Biochemist: The target is a barstar (barnase inhibitor) domain-containing protein from Mycobacterium: MSYDVMIRRPDTDEVVWEANMTSNLVPMWRRAGADLAEFAGRTTEDVLPNLDAAISAMRAEPDTYRILNPPNGWGDFESCLAFLEAIRDACKTFGGNVVEVCR

The starting binder is a nanobody, numbered sequentially along its chain: QVQLAETGGGLVQPGGARTLSCAASESLDSFEFMGWYRQAPGKPRELVAEISIDGRLRYGDSLKGRFTISRDNAANTVNLQMNNLAPEDTALYYCNAKTKELDFFISYWGQGTQVTVSS

Structure prediction before any mutation:
């Protein structure tokens, strides 16, 4: 099971950026305040505060999030943080667009 | 900022040939994979050809050896040579580049270049 996060142009279906991550990390990014399922249809600018807050929270208290590492080892704190940072950076790079999420 | 620009599309006669080129805004060595995908109206996007950073090649099943992907490091492009084109090759052709992160890939897409094969 995985999440596809995409950035697309608002007037077309043209995807300019996408990344995929195991859904095993849902509890972790949800706890951090970046529930990616709720980003679907929002603009790149609209989601930035959630991403910034989540990244800051995870960096401030890593052990609070490491307890949510999936027991099967598919995904971990470091991967989740890197994924959120990649999405945040993509939203800045490809501003003026729409976030889509598929699971 | 990663940007991909496709060139080389257009109208071509059946049996003809065409070379597509994808210029990247960053060094090709930044990408674990680069390649070409295509999408005909009403169909899902499908792999045409992919080349890894270490030179491994992968082609879509339906191409029957008619297409060749290559890197041109001097021009910083990834090129698709298409031979013996047929109407079923009509599609919007997209350049794709993938970076490897810890345990996930990021994909960047170009805007596409149209190839139309008609009599």
């Amino acid at each position: 099971m995985s999440y596809d996060v995409m950035i697309r142009r608002p007037d077309t279906d043209e995807v300019v950026w996408e990344a995929n991550m195991t859904s095993n990390l849902v509890p972790m990014w949800r706890r951090a305040g970046a529930d990616l399922a709720e980003f679907a249809g929002r603009t790149t600018e609209d989601v930035l505060p959630n991403l910034d807050a989540a990244i800051s929270a995870m960096r401030a208290e890593p052990d609070t999030y490491r307890i949510l590492n999936p027991p099967n080892g598919w995904g971990d704190f470091e991967s989740c943080l890197a994924f959120l940072e990649a999405i945040r950076d993509a939203c800045k790079t490809f501003g003026g667009n729409v976030v889509e999420v598929c699971r | 900022q990663v940007q991909l620009a496709e060139t080389g599309g257009g109208l071509v006669q059946p049996g003809g040939a065409r070379t597509l080129s994808c210029a990247a805004s960053e060094s090709l060595d930044s990408f674990e994979f680069m390649g070409w995908y295509r999408q005909a109206p009403g169909k899902p996007r499908e792999l045409v050809a992919e080349i890894s950073i270490d030179g491994r090649l992968r082609y879509g099943d339906s191409l029957k050896g008619r297409f060749t992907i290559s890197r041109d490091n001097a021009a910083n492009t990834v090129n698709l040579q298409m031979n013996n084109l047929a109407p079923e090759d009509t599609a919007l052709y997209y350049c794709n580049a993938k970076t490897k992160e810890l345990d996930f890939f990021i994909s960047y897409w170009g805007q596409g270049t149209q190839v139309t094969v008609s009599s």

Structural biologist: All structures and outcomes here are computed, not measured.

Biochemist: Binder S107, in the CDR3 loop, rests against target E18, and their backbones hydrogen-bond. Hypothetically, would S107→Y make binding worse or better?

Structural biologist: Worse, by prediction, so serine stays. Tyrosine keeps both interactions, leaving the decline unexplained.

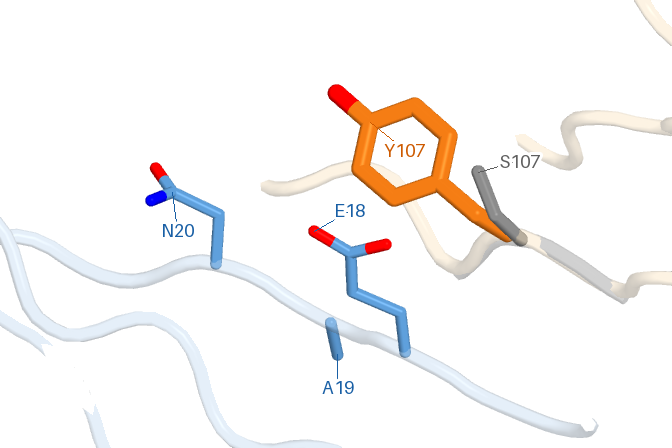
S107→Y beside target E18, A19 and N20, with the old side chain gray, the new orange and target residues blue. Dashes in these pictures mark polar contacts in a single prediction; the discussion ignores those that don't recur across predictions.

Biochemist: Binder Y108 lies against target W17 and F94. Is the Y108→V variant predicted to bind better?

Structural biologist: No, predicted comparable, so the baseline stands. Valine only grazes those residues and V16, suggesting the ring is dispensable.

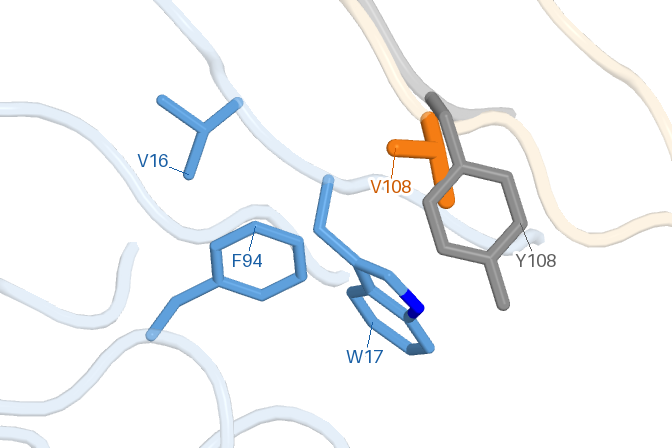
Y108→V near target V16, W17 and F94.

Biochemist: Binder L102 touches target E78, and S107 pairs with target E18. Say what L102→W + S107→L does to the interaction.

Structural biologist: Nothing notable; the modelled interaction holds, and neither swap is kept. Tryptophan adds target S79 and A82, and leucine adds A19. However, binder W109 loses its backbone bond to target V16, so gains and losses may cancel.

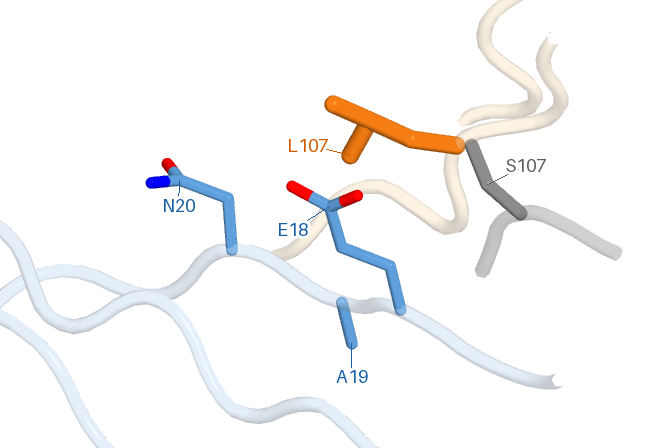
S107→L beside target E18, A19 and N20.

Biochemist: Binder F104 nestles among target M21, A82, F83 and A86. Would you expect F104→W to help engagement?

Structural biologist: No, it should hinder engagement greatly, so phenylalanine stays. The variant cannot be placed reliably. Perhaps tryptophan is too bulky for this hydrophobic pocket between strand and helix.

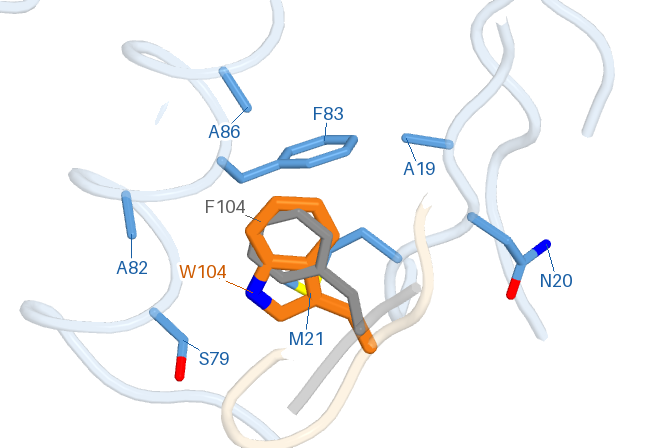
F104→W with target M21, A82, F83 and A86.

Biochemist: Binder E101 has no lasting target contact. Is binding gained or reduced with E101→R?

Structural biologist: Gained, in the prediction, and this becomes the baseline. Arginine forms a salt bridge with target E85. Replacing a negative charge with a long, positive side chain probably suits this acidic helix.

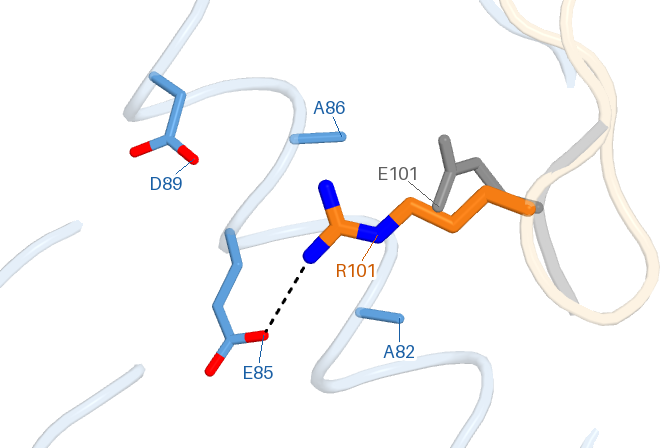
E101→R near target E85 and D89.

Biochemist: Binder D103 hydrogen-bonds to target S79, and F105 skims target E18, A19 and N20. S107 and Y108 still meet target E18, W17 and F94. Hypothetically, would D103→N + F105→L + S107→K + Y108→V make binding worse or better?

Structural biologist: Better, as modelled, and all four carry forward. Asparagine settles against target M21, lysine keeps the E18 contacts, and leucine and valine touch only lightly. Removing an acid and adding a base may suit the acidic surface, but no single swap can take the credit.

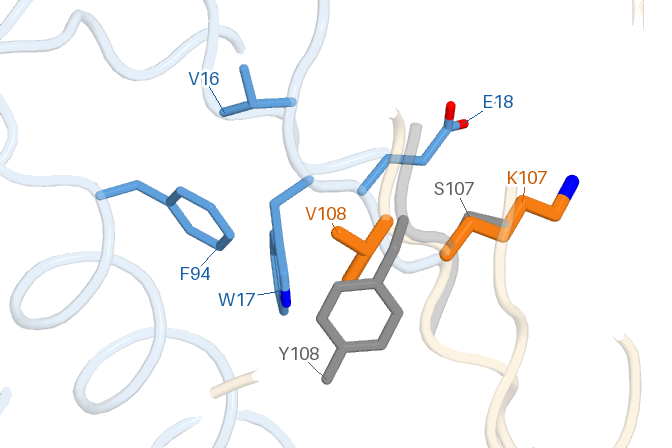
S107→K + Y108→V beside target V16, W17, E18 and F94.

Biochemist: Binder T99 and K100 make no consistent target contact. Is T99→I + K100→R predicted to bind better?

Structural biologist: Yes, predicted better, and both join the baseline. Neither new residue steadily touches the target, so the effect may be indirect, through loop shape. Binder Q1 leaves target D89, gaining F94 contact and a backbone hydrogen bond with T93.

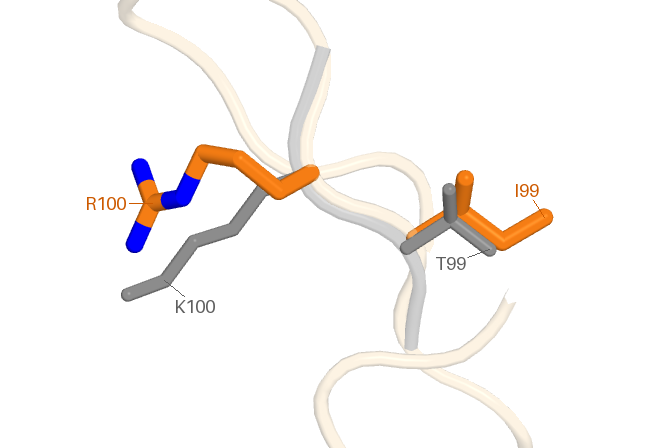
T99→I + K100→R, with no target residue close enough to draw.

Biochemist: Binder L102 contacts target E78 and S79, I106 contacts target W17 and A86, and L105 and V108 merely brush the surface. Say what L102→A + L105→F + I106→L + V108→E does.

Structural biologist: It sharply loosens the predicted interaction, so the baseline stays. Phenylalanine bonds to target N20 through the backbone, and glutamate hydrogen-bonds to W17. But alanine loses contact, leucine trades target A86 for A19, and binder Q1 loses its T93 bond. Those losses may outweigh the new bonds.

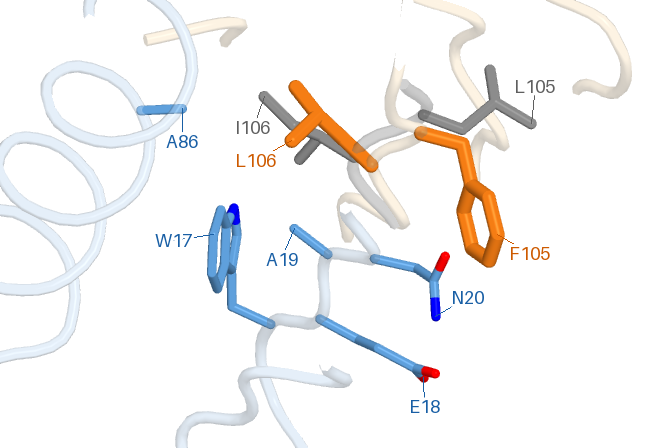
I106→L + L105→F near target W17, A19, N20 and A86.

Biochemist: Binder N103 leans on target M21, while L105 skims the adjoining strand. Would you expect N103→R + L105→F to help engagement?

Structural biologist: No, it should hinder it, and the pair is dropped. Arginine reaches target W74 and S79 instead. Binder I106 leaves target A86, and binder Q1 and W109 lose hydrogen bonds, suggesting a shifted fit.

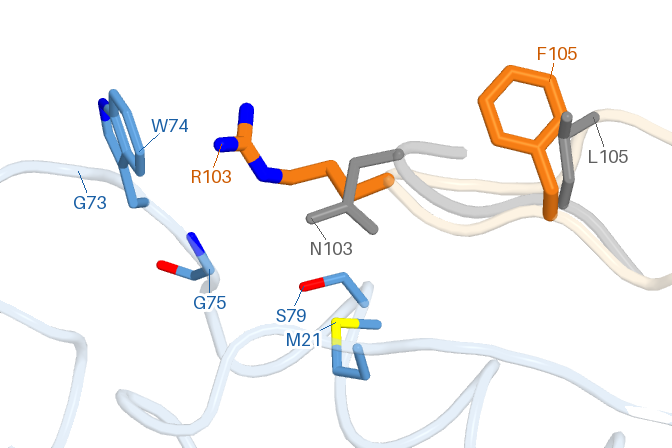
N103→R + L105→F with target M21, W74 and S79.

Biochemist: Binder F104 fills the pocket of target M21, A82, F83 and A86. Is binding gained or reduced with F104→L?

Structural biologist: Greatly reduced, by prediction, so phenylalanine remains. Leucine retains only target F83. Since larger tryptophan also fares badly, the pocket seems to select for shape as well as hydrophobicity.

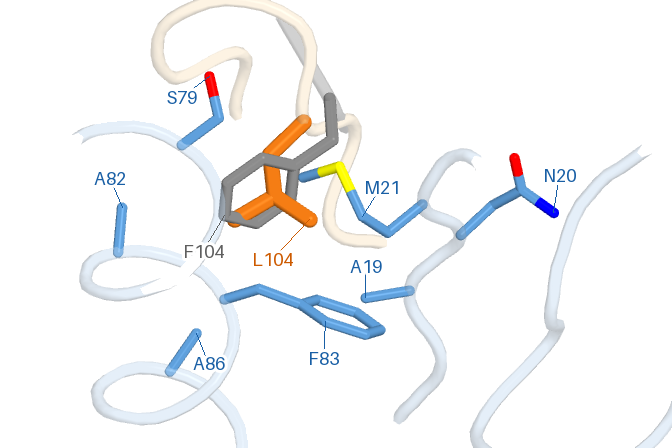
F104→L among target M21, A82, F83 and A86.

Biochemist: With binder N103 against target M21 and L105 lightly engaged, would N103→H + L105→F hypothetically make binding worse or better?

Structural biologist: Far worse, as computed, and neither is kept. Histidine touches target M21 and S79, and phenylalanine bonds to N20's backbone. Yet binder Q1 loses its bond to target T93, and binder Q3 and I106 lose packing, which may matter more.

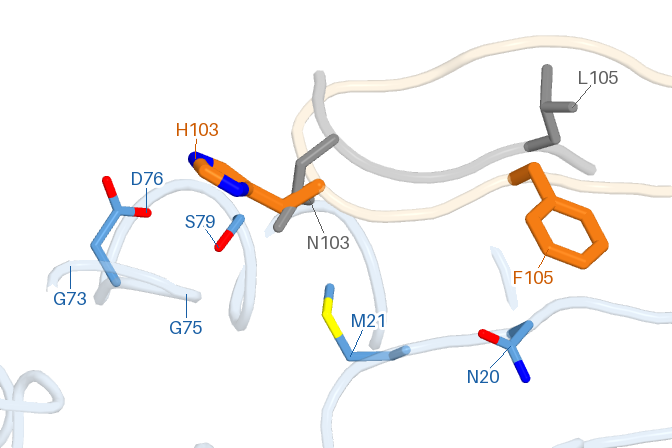
N103→H + L105→F near target N20, M21 and S79.

Biochemist: Binder F104 occupies the pocket, L105 skims the strand, I106 meets target W17 and A86, and K107 pairs with target E18. Is F104→L + L105→F + I106→D + K107→S predicted to bind better?

Structural biologist: No, predicted far worse, so the baseline holds. No dependable arrangement emerges to show contacts. F104→L is damaging alone, and aspartate at a hydrophobic site plausibly adds to the harm.

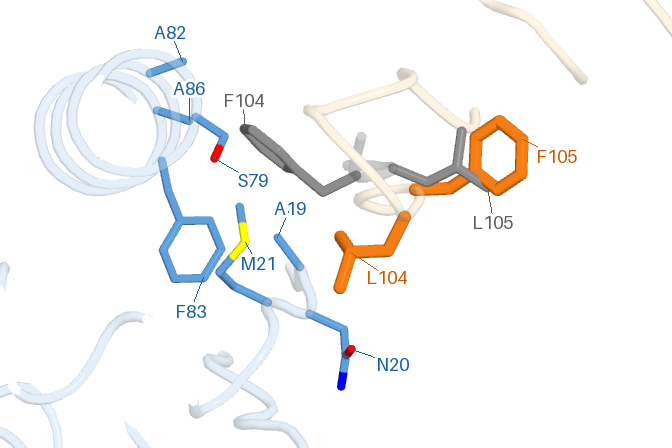
F104→L + L105→F laid onto the baseline's pose, near target M21, A82, F83 and A86.

Biochemist: Starting again from binder N103 on target M21 and the lightly touching L105, say what N103→S + L105→F does.

Structural biologist: It greatly loosens the modelled interaction and is discarded. Serine hydrogen-bonds to target S79, but the binder again loses Q1's bond to target T93 and I106's contact with target A86. Every replacement of N103 so far comes with L105→F, so either position could be responsible.

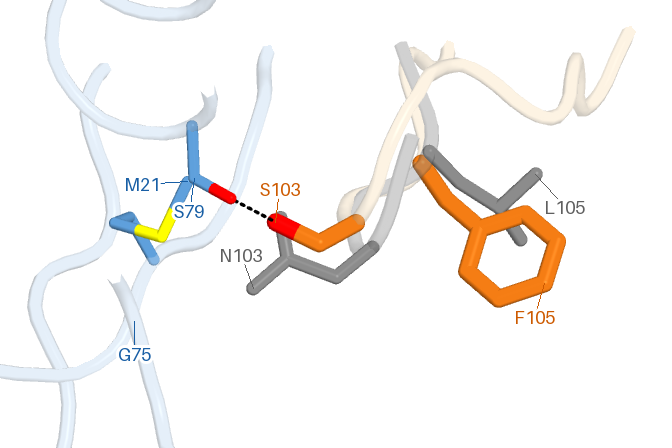
N103→S + L105→F beside target M21, G75 and S79.

Biochemist: Binder R100 has no stable target partner, while K107 lies along target E18. Would you expect R100→K + K107→G to help engagement?

Structural biologist: No, it should hinder it, leaving the baseline unchanged. Glycine keeps the backbone bond but loses the packing, and binder Q1 leaves target W17. Extra flexibility may hurt, though R100→K could contribute too.

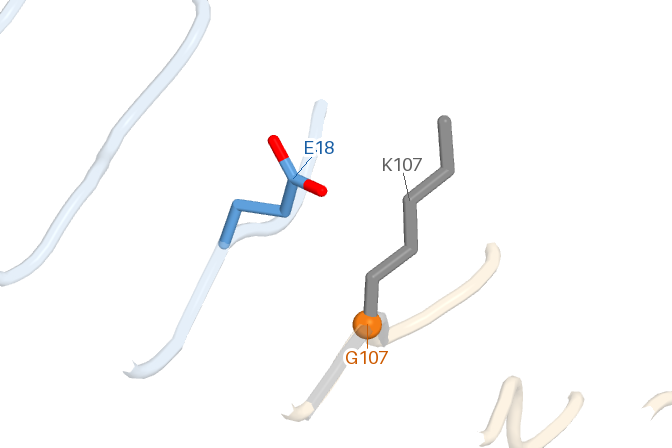
K107→G beside target E18.

Biochemist: Binder L102 sits on target E78 and S79. Is binding gained or reduced with L102→F?

Structural biologist: Neither; predicted binding is about the same, and leucine stays. Phenylalanine also reaches target A82, but leucine apparently covers enough of the helix.

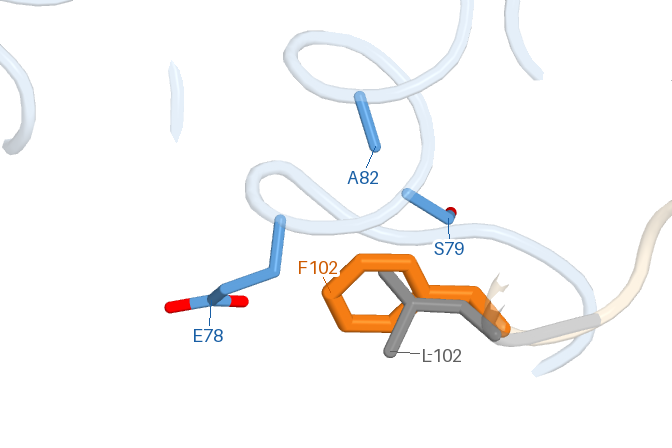
L102→F against target E78, S79 and A82.

Biochemist: Binder L102 touches target E78 and S79, N103 target M21, and K107 target E18, while V108 makes glancing contact. Hypothetically, would L102→R + N103→D + K107→R + V108→I make binding worse or better?

Structural biologist: Far worse, by prediction, so none survives. Binder R102 gains a salt bridge with target D76, and both it and D103 hydrogen-bond to target S79. R107 keeps target E18, and I108 meets target W17. Lost contacts at binder Q1 and Q3, or the restored acid, may outweigh these gains.

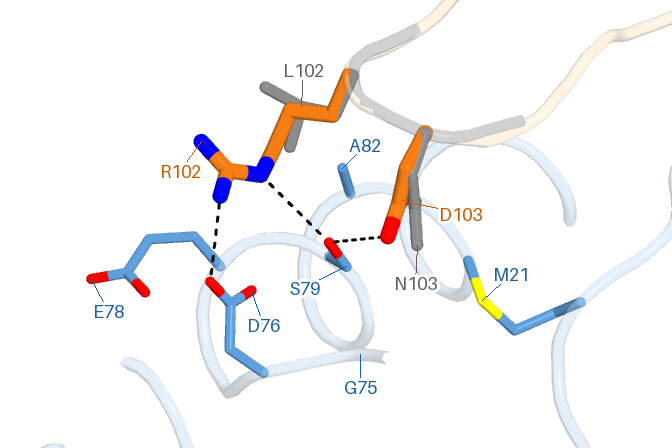
L102→R + N103→D near target M21, D76, E78 and S79.

Biochemist: Binder L102 rests on the helix, L105 skims the strand, I106 spans target W17 and A86, and K107 meets target E18. Is L102→G + L105→F + I106→E + K107→S predicted to bind better?

Structural biologist: No, predicted far worse, and it is set aside. Glycine loses the helix, and glutamate hydrogen-bonds to target W17 but leaves A86. The other two keep similar contacts, while binder Q1 loses several. Reduced hydrophobic packing and added negative charge are plausible causes.

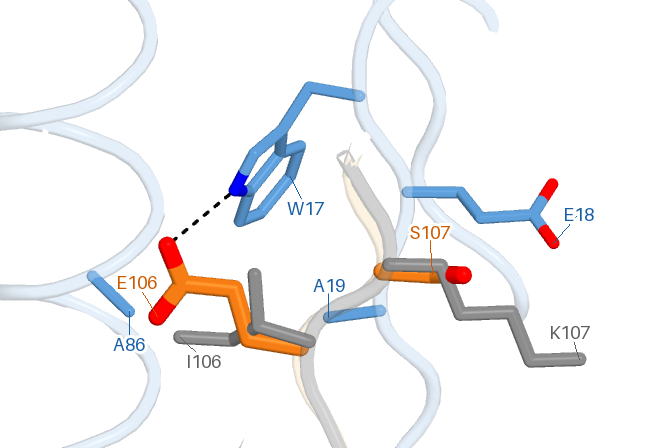
I106→E + K107→S with target W17, E18, A19 and A86.

Biochemist: Binder L102, N103, F104 and I106 together cover target W17, M21 and the helix face from E78 to A86. Say what L102→A + N103→L + F104→V + I106→M does.

Structural biologist: It severely loosens the predicted interaction, so the baseline stands. On the target, alanine grazes A82, leucine meets S79, valine reaches only A82 and F83, and methionine retains only W17. An underfilled pocket probably contributes.

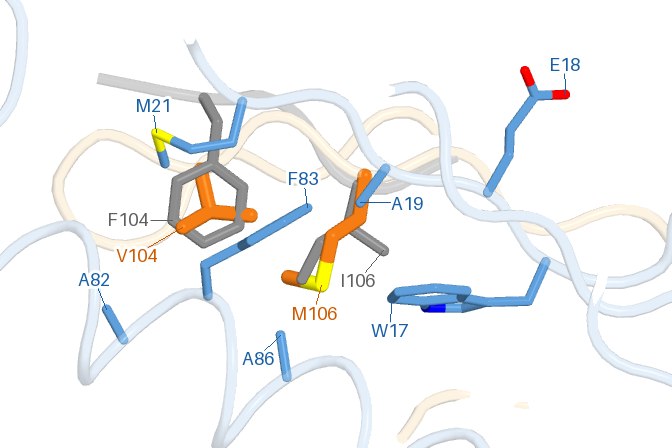
F104→V + I106→M near target W17, M21, A82, F83 and A86.

Biochemist: Which design is best overall?

Structural biologist: The baseline from round seven, carrying T99→I + K100→R + E101→R + D103→N + F105→L + S107→K + Y108→V. It has a confidently modelled interface and is predicted to bind far better than the start: QVQLAETGGGLVQPGGARTLSCAASESLDSFEFMGWYRQAPGKPRELVAEISIDGRLRYGDSLKGRFTISRDNAANTVNLQMNNLAPEDTALYYCNAKIRRLNFLIKVWGQGTQVTVSS

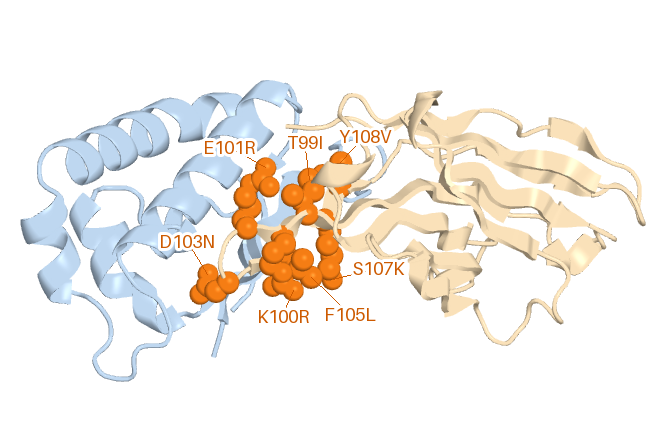
The final complex, with the target pale blue, the binder pale orange and side chains that differ from the start as orange spheres.

Biochemist: What does this target want from a binder?

Structural biologist: The predictions favor phenylalanine at binder position 104, filling the pocket of target M21, A82, F83 and A86. Beside it, they favor isoleucine at 106 and a sizeable hydrophobic residue at 102. Binder K107 and W109 pair backbones with target E18 and V16, while framework Q1 and Q3 rest around target T93 and F94.

They also favor positive charge in specific places, most clearly arginine at 101, facing target E85. Binder I99, R100, N103, L105 and K107 have support only in combination, and 108 accepts tyrosine or valine.

They argue against resizing F104 and against tyrosine at 107. Less certainly, because those swaps come in groups, they disfavor tiny residues at 102, acids at 103, 106 or 108, and restoring phenylalanine at 105. A new hydrogen bond or salt bridge appears to be a poor trade when existing contacts are lost.